# A minibinder against a NifU N-terminal domain

The binder covers a surface running from the target's N-terminal segment and first helix across to a pair of cysteine-bearing loops. The target is a NIF system FeS cluster assembly NifU N-terminal domain-containing protein from an unclassified Bacteroides, and the binder has 75 residues. Every structure and binding verdict here comes from computation, with no experimental measurement behind it.

Target: MVTIRKILKDCGYSDKAIAYYINRVNVGVIDKPTIQHAITGPCGDTIEYYFIIESNVIREVKFLAIGCPGIYSSGSALTTMILGKTPEQAIRLHVEDIVDFLEGVPEMKMECVVLAKKGMDEALVNL

Starting binder: DEDFEEEFRRLAKNPAGFRRLKRLLREHGVSSAELERLFRKIVDKGDLEQLKKFIDHGVIDDSEVIEALLERYNQ

In silico complex, binder last:
């Protein structure tokens, strides 16, 4: 029996990236967010962040995405990593930190990680 | 429609084509039912590699559509 897990393993995704993708971790919207920001990459993938920021702390974060599994898993990873941090701490994260959190990503999906990071930075720099 | 199917077949050959197809499907507001019908031929031919590429490049990102296609493939 073929499953989405088997398909993504065959595509080179780590077990951790697959689990975040399947579980749609932090996928959703926030009503009346402090910040709402979307970015679209050259590949056509889109990621849109929703933040609640209070007392300079990221209290809630959700995202929507359109595109490949790489953009979903990257968004899930990044939003998990930054919850409870300050915007400054979040901006200081590097793309490599996201890749390490996911225990690797396929080389062809590095642009998804970059896009997810860039979109978050754009959202938070306007504070 | 047959013009759309010809365009779909032309674009479904490489990563740049997948990106264009993804955009076209979204711009035209293709429903989940229409997406499932469109990709059903690939599943019925047993072309799992093509299905993997559509998923991996984000041409299909609707979990209900993906699950329906995989369920059909496994029958």
């Amino acid at each position: 029996m073929v499953t989405i897990r088997k398909i993504l393993k065959d595509c080179g995704y780590s077990d951790k990236a697959i689990a975040y993708y399947i579980n749609r971790v932090n996928v959703g919207v926030i009503d009346k967010p402090t910040i709402q920001h979307a970015i679209t990459g050259p590949c056509g993938d889109t990621i849109e962040y929703y933040f609640i920021i209070e007392s300079n702390v990221i209290r809630e974060v959700k995202f929507l995405a359109i595109g490949c599994p790489g953009i979903y898993s990257s968004g899930s990873a990044l939003t998990t990593m930054i919850l409870g941090k300050t915007p400054e701490q979040a901006i200081r994260l590097h793309v490599e930190d996201i890749v390490d959190f996911l225990e690797g990503v396929p080389e062809m999906k590095m642009e998804c990680v970059v896009l997810a990071k860039k979109g978050m930075d754009e959202a938070l720099v306007n504070l | 429609d047959e013009d759309f199917e010809e365009e779909f077949r032309r674009l479904a050959k490489n990563p740049a084509g997948f990106r264009r197809l993804k955009r076209l499907l979204r711009e035209h507001g293709v429903s989940s039912a229409e997406l499932e019908r469109l990709f059903r031929k690939i599943v019925d031919k047993g072309d799992l590699e093509q299905l993997k590429k559509f998923i991996d490049h984000g041409v299909i990102d609707d979990s209900e559509v993906i699950e329906a296609l995989l369920e059909r493939y496994n029958q």

Binder helix 2 faces the target's Cys43 loop, while helices 4 and 5 lie against its N-terminal residues. All mutations are in the binder, and each mutant is compared with the working design, the best so far.

## The N-terminal patch and the binder's first helix

We begin with leucine 70 to isoleucine, where the leucine rests on the target's Thr3, Ile4 and Ile7. Predicted binding is improved, and this becomes the working design. The partners stay the same, so the β-branched shape may simply fit them better.

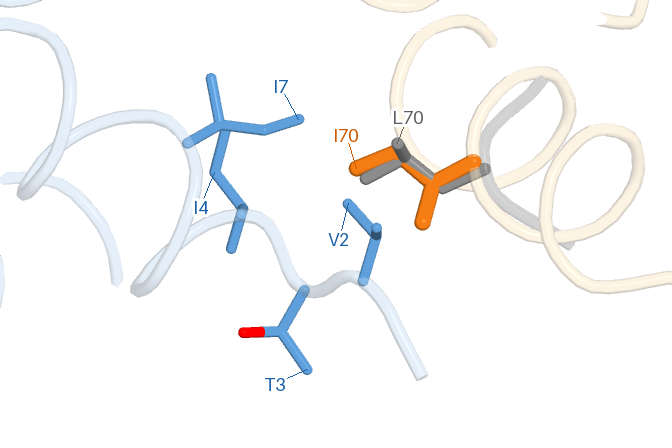
Leucine 70 to isoleucine beside target Val2, Thr3, Ile4 and Ile7, with the old side chain gray, the new one orange and the target blue. Throughout, dashed lines are the polar contacts of just the one model drawn; some don't hold up in repeat predictions, and the text doesn't count them.

Leucine 11 to alanine alters a helix 1 residue with no lasting target contact. The result is a predicted loss. Alanine makes no contact either, so the interface offers no explanation; the leucine may support the binder's own fold.

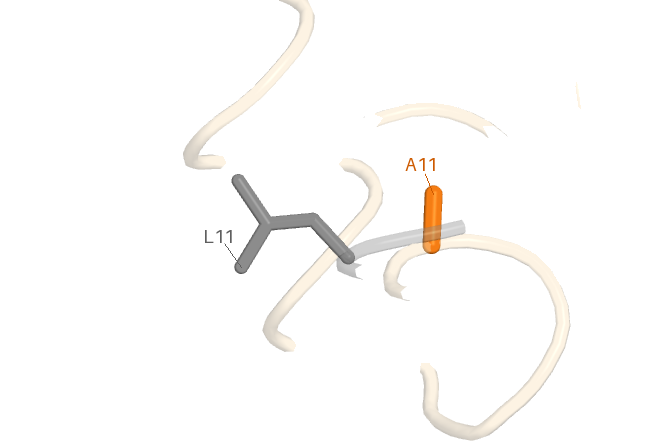
Leucine 11 to alanine, with the old binder overlaid on the new pose and no target residue near enough to draw.

Isoleucine 55 to valine and isoleucine 70 to alanine shorten two side chains that meet the target's Ile4. The mutant is inferior by the score. Val55 shifts to target Ile7, Ala70 reaches only target Val2 and Thr3, and binder Asp56 loses its hydrogen bond to target Tyr13. Neighboring binder residues pick up contacts, but apparently too little to replace the lost nonpolar bulk.

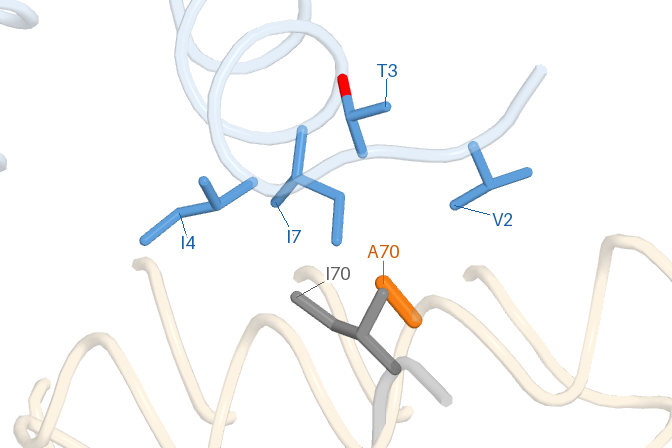
Isoleucine 70 to alanine near target Val2, Thr3, Ile4 and Ile7.

## The Cys43 loop and the flanks of the interface

Arginine 19 to alanine comes with leucine 48 to tyrosine. The arginine lies against target Cys43, and the leucine against target Val2 and Ile7. Predicted binding is reduced. Both replacements keep those partners, and Tyr48 adds a hydrogen bond to target Asp10, so the contacts leave the loss unexplained.

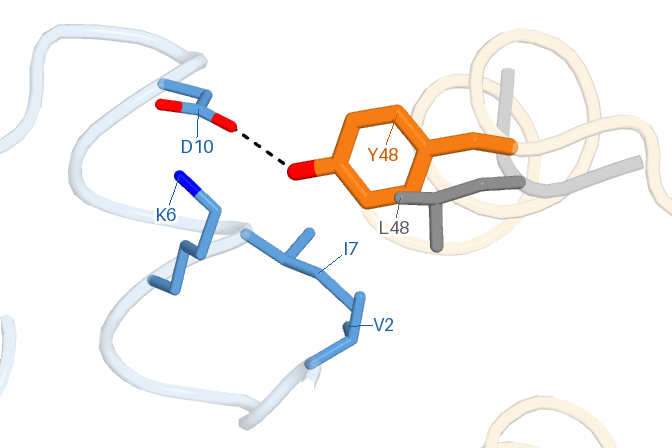
Leucine 48 to tyrosine among target Val2, Lys6, Ile7 and Asp10.

The next mutant combines lysine 22 to valine with serine 63 to glutamine. The lysine hydrogen-bonds to the target's Cys43 backbone and forms a salt bridge with its Asp45; the serine grazes target Arg24. The pair is predicted to be neutral. Val22 loses contact, but binder Arg19 takes over both polar interactions, which probably cushions the change. Gln63 meets target Arg24 and hydrogen-bonds to the backbone of target Ile22.

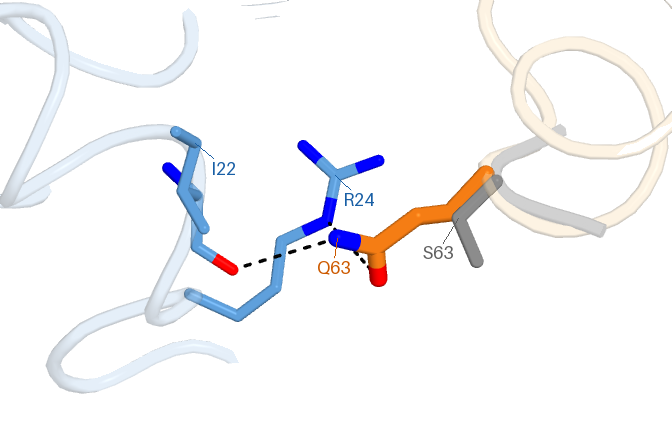
Serine 63 to glutamine beside target Ile22 and Arg24.

Lysine 22 to glutamate changes the same partner of target Asp45, while isoleucine 70 to phenylalanine changes the residue on target Thr3, Ile4 and Ile7. A large predicted loss follows. Glu22 only brushes target Ile66, and Phe70 extends its reach to target Val2. Repulsion from Asp45 is plausible, though the ring may also fit poorly.

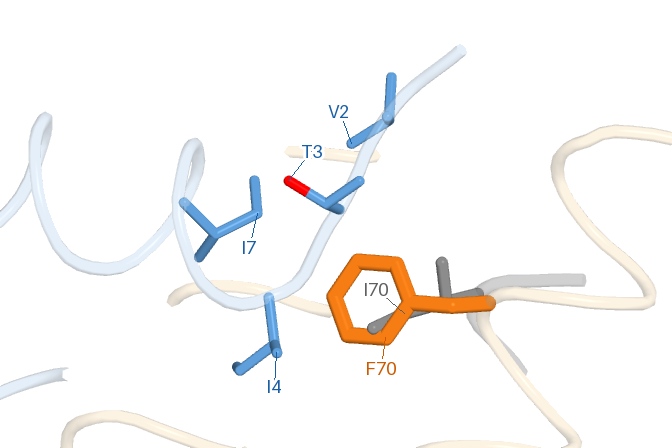
Isoleucine 70 to phenylalanine against target Val2, Thr3, Ile4 and Ile7.

Arginine 10 to alanine, at a position with no regular target contact, accompanies leucine 48 to tyrosine, over target Val2 and Ile7. Predicted binding is essentially unchanged. Ala10 stays clear and Tyr48 again bonds to target Asp10, suggesting that this hydrogen bond brings no automatic gain.

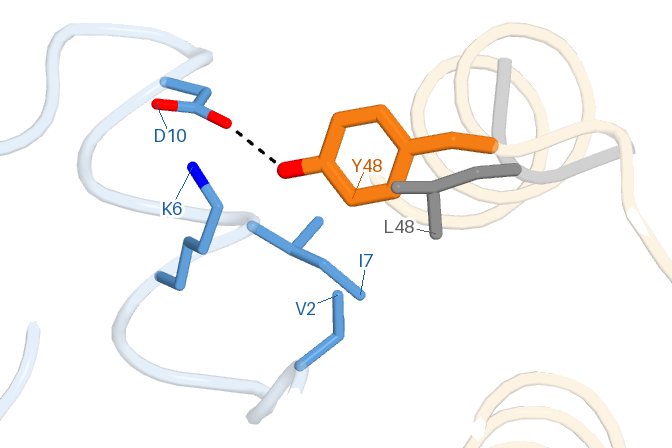
Leucine 48 to tyrosine with target Val2, Lys6, Ile7 and Asp10.

## Helix 4 and the contacts around it

Isoleucine 55 to valine is paired with aspartate 56 to serine. The isoleucine touches target Ile4. The aspartate lies on target Cys11, hydrogen-bonds to Tyr13, and holds Lys109 through both a salt bridge and a backbone hydrogen bond. The mutant is far inferior by the score. Val55 has no stable contact and Ser56 scarcely reaches Cys11. Losing the polar network probably matters, although the two mutations cannot be separated.

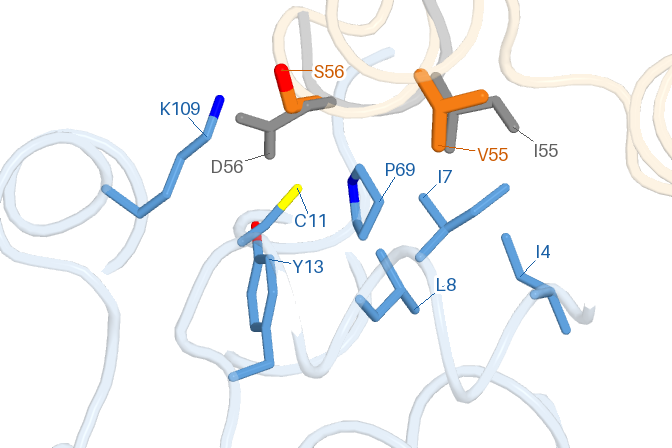
Aspartate 56 to serine and isoleucine 55 to valine near target Ile4, Ile7, Cys11, Tyr13 and Lys109.

Glycine 58 to leucine alters a loop residue that skims target Gly67 and Cys68. With it comes asparagine 74 to arginine, where the asparagine touches target Met1 and Val2 and hydrogen-bonds to the Val2 backbone. Predicted binding is sharply reduced, and the complex cannot be placed reliably. Leucine might crowd a turn that needs glycine, or arginine might disrupt the backbone bond.

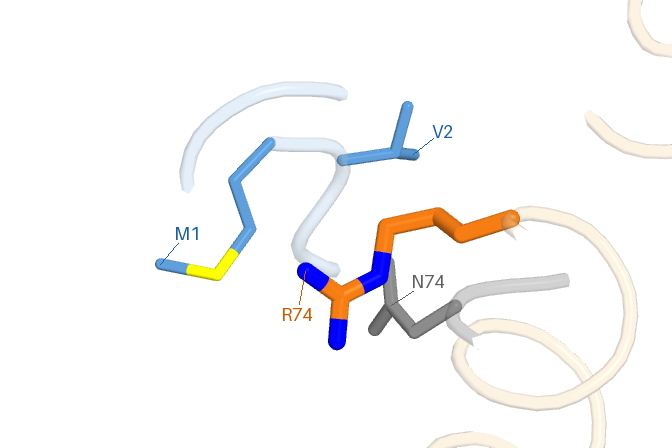
Asparagine 74 to arginine by target Met1 and Val2.

Lysine 22 to isoleucine and isoleucine 55 to arginine replace the partners of target Cys43 and Asp45, and of target Ile4, respectively. This pair is predicted to be strongly deleterious, with no trustworthy binding arrangement. Since valine at 22 is tolerated in another mutant, suspicion falls on putting a charge into the nonpolar patch at 55.

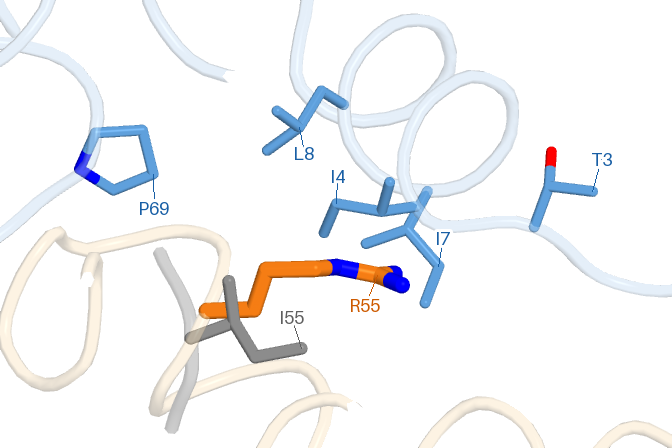
Isoleucine 55 to arginine, overlaid on the earlier design's pose, near target Ile4, Ile7, Leu8 and Pro69.

## Helix 5 and the outer contacts

Leucine 48 to tyrosine, over target Val2 and Ile7, now joins serine 63 to leucine, at the fringe of target Arg24. There is a predicted gain, and both mutations enter the working design. Tyr48 bonds to target Asp10, and Leu63 nestles against target Tyr21, Ile22 and Arg24. Binder Arg26 gains a hydrogen bond to target Thr46, and binder Ile66 takes up target Ile4 as Ile55 leaves it. The tyrosine brings no gain in its other pairings, so the leucine's nonpolar contact is the likelier contributor.

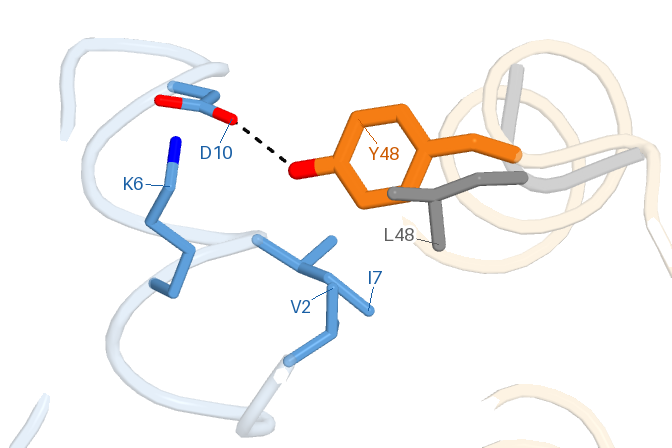
Leucine 48 to tyrosine alongside target Val2, Lys6, Ile7 and Asp10.

Asparagine 74 to serine shortens the side chain that meets target Met1 and the Val2 backbone. The mutation is predicted to be deleterious. Serine keeps neither contact, presumably for lack of reach, although binder Glu67 now touches target Ile4.

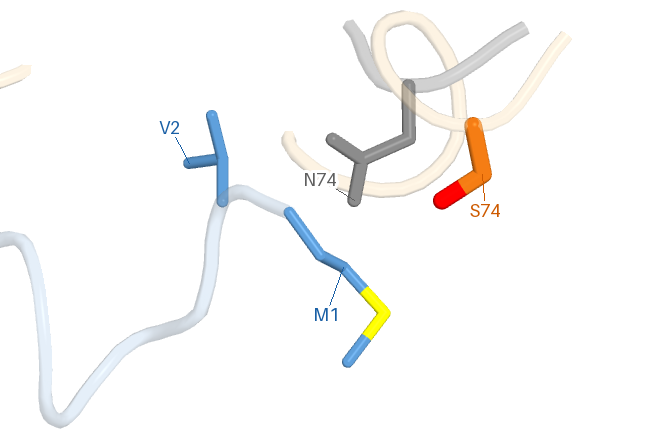
Asparagine 74 to serine near target Met1 and Val2.

Arginine 19 to alanine, on its own, replaces a residue that touches target Cys43 and now hydrogen-bonds to the target's Pro42 backbone. The score is about level, and the working design stays as it is. Alanine keeps the Cys43 contact, so the lost hydrogen bond seems dispensable.

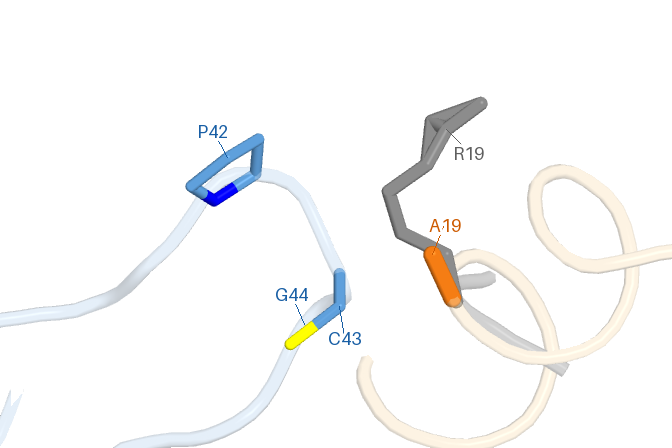
Arginine 19 to alanine at target Pro42, Cys43 and Gly44.

Lysine 52 to methionine and glutamate 67 to isoleucine come together. The lysine lies along target Ile7 and Cys11, and the glutamate just reaches target Ile4. Predicted binding is reduced. Met52 adds contact with target Asp10, Ile67 has no regular partner, and binder Arg26 loses its bond to target Thr46. Extra hydrophobicity may be wasted here, with methionine facing an acid and isoleucine left unused.

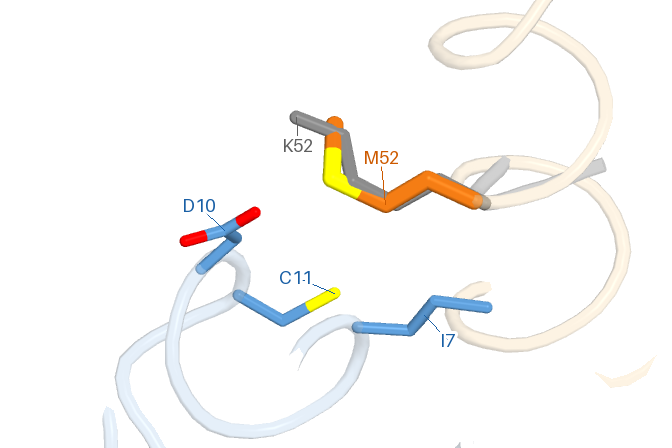
Lysine 52 to methionine against target Ile7, Asp10 and Cys11.

## The polar center and the Cys43 loop

Aspartate 61 to leucine changes a loop residue that hydrogen-bonds to target Tyr72 and the Gly67 backbone, and through its own backbone to target Arg24. The outcome is a predicted loss. Leucine keeps the Arg24 bond and touches target Ile66 and Gly67, but cannot form the side-chain hydrogen bonds. Binder Lys22 and Arg26 also lose their bonds to target Cys43 and Thr46, suggesting that the aspartate helps position this side of the interface.

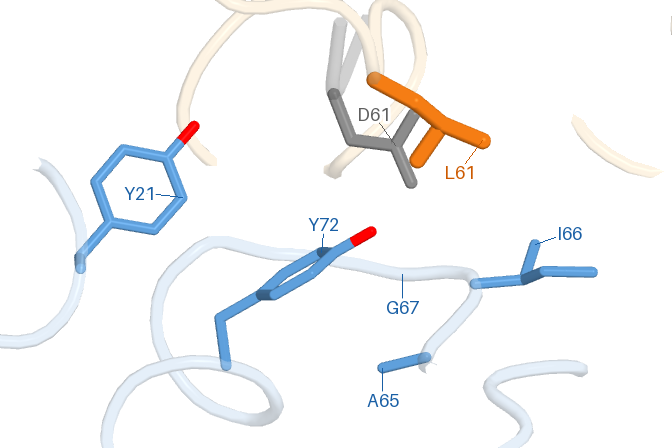
Aspartate 61 to leucine among target Tyr21, Ile66, Gly67 and Tyr72.

Isoleucine 55 to alanine, where the isoleucine now rests on target Ile7, accompanies aspartate 56 to tyrosine, at the target's Cys11, Tyr13 and Lys109. The mutant scores far below the working design. Ala55 only skims target Ile7 and Pro69. Tyr56 touches all the aspartate's partners and keeps the backbone bond, but loses the salt bridge and the Tyr13 hydrogen bond; the binder's Arg26 bond to target Thr46 also goes. Aromatic bulk seems unable to compensate for the lost charge and packing.

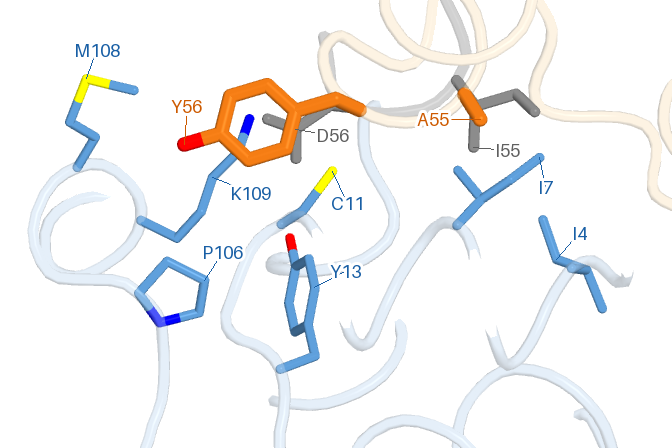
Aspartate 56 to tyrosine and isoleucine 55 to alanine near target Ile7, Cys11, Tyr13 and Lys109.

Arginine 19 to alanine, beside target Pro42 and Cys43, is combined with histidine 57 to lysine, where the histidine lightly touches target Asp45, Cys68 and Lys109. The mutant is superior by the score and becomes the working design. Ala19 keeps Cys43, and Lys57 has the same faint contacts as histidine. Because Ala19 alone is neutral, the lysine is implicated, perhaps through attraction to Asp45, though the contacts do not show why.

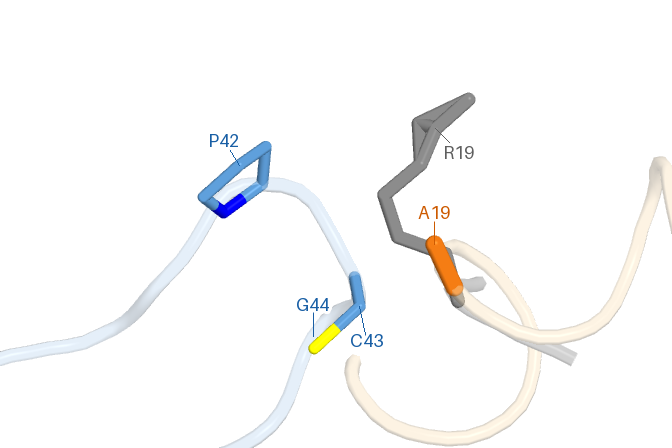
Arginine 19 to alanine next to target Pro42, Cys43 and Gly44.

## What this surface wants

The best design carries Ala19, Tyr48, Lys57, Leu63 and Ile70. It shows a large predicted gain over the start, with a confidently modelled interface.

Final binder: DEDFEEEFRRLAKNPAGFARLKRLLREHGVSSAELERLFRKIVDKGDYEQLKKFIDKGVIDDLEVIEALIERYNQ

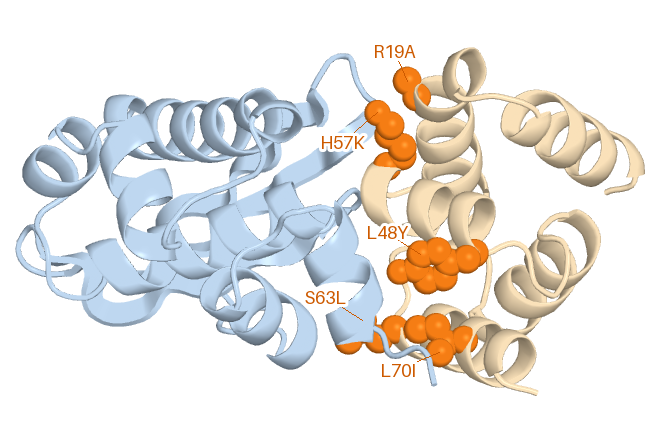
The final complex, with the target pale blue, the binder pale orange and the side chains that differ from the start as orange spheres.

The predictions favor nonpolar cover for the target's Val2, Ile4 and Ile7, with isoleucine at binder positions 55 and 70. They also favor leucine at 63, against target Tyr21 and Arg24, in company with Tyr48.

Specific polar partners surround this packing. Binder Asp56 serves target Tyr13 and Lys109, Asp61 serves target Gly67 and Tyr72, and Asn74 reaches the target's Val2 backbone. Target Asp45 appears to prefer a positive neighbor, supplied by binder Lys22 and perhaps Lys57, while position 19 can be small.

The predictions argue against replacing either aspartate, shortening Asn74, or trimming Leu11 despite its distance from the target. On the less certain evidence of paired mutations, they also disfavor an acid at 22, a small or charged residue at 55, alanine or phenylalanine at 70, and bulk at Gly58.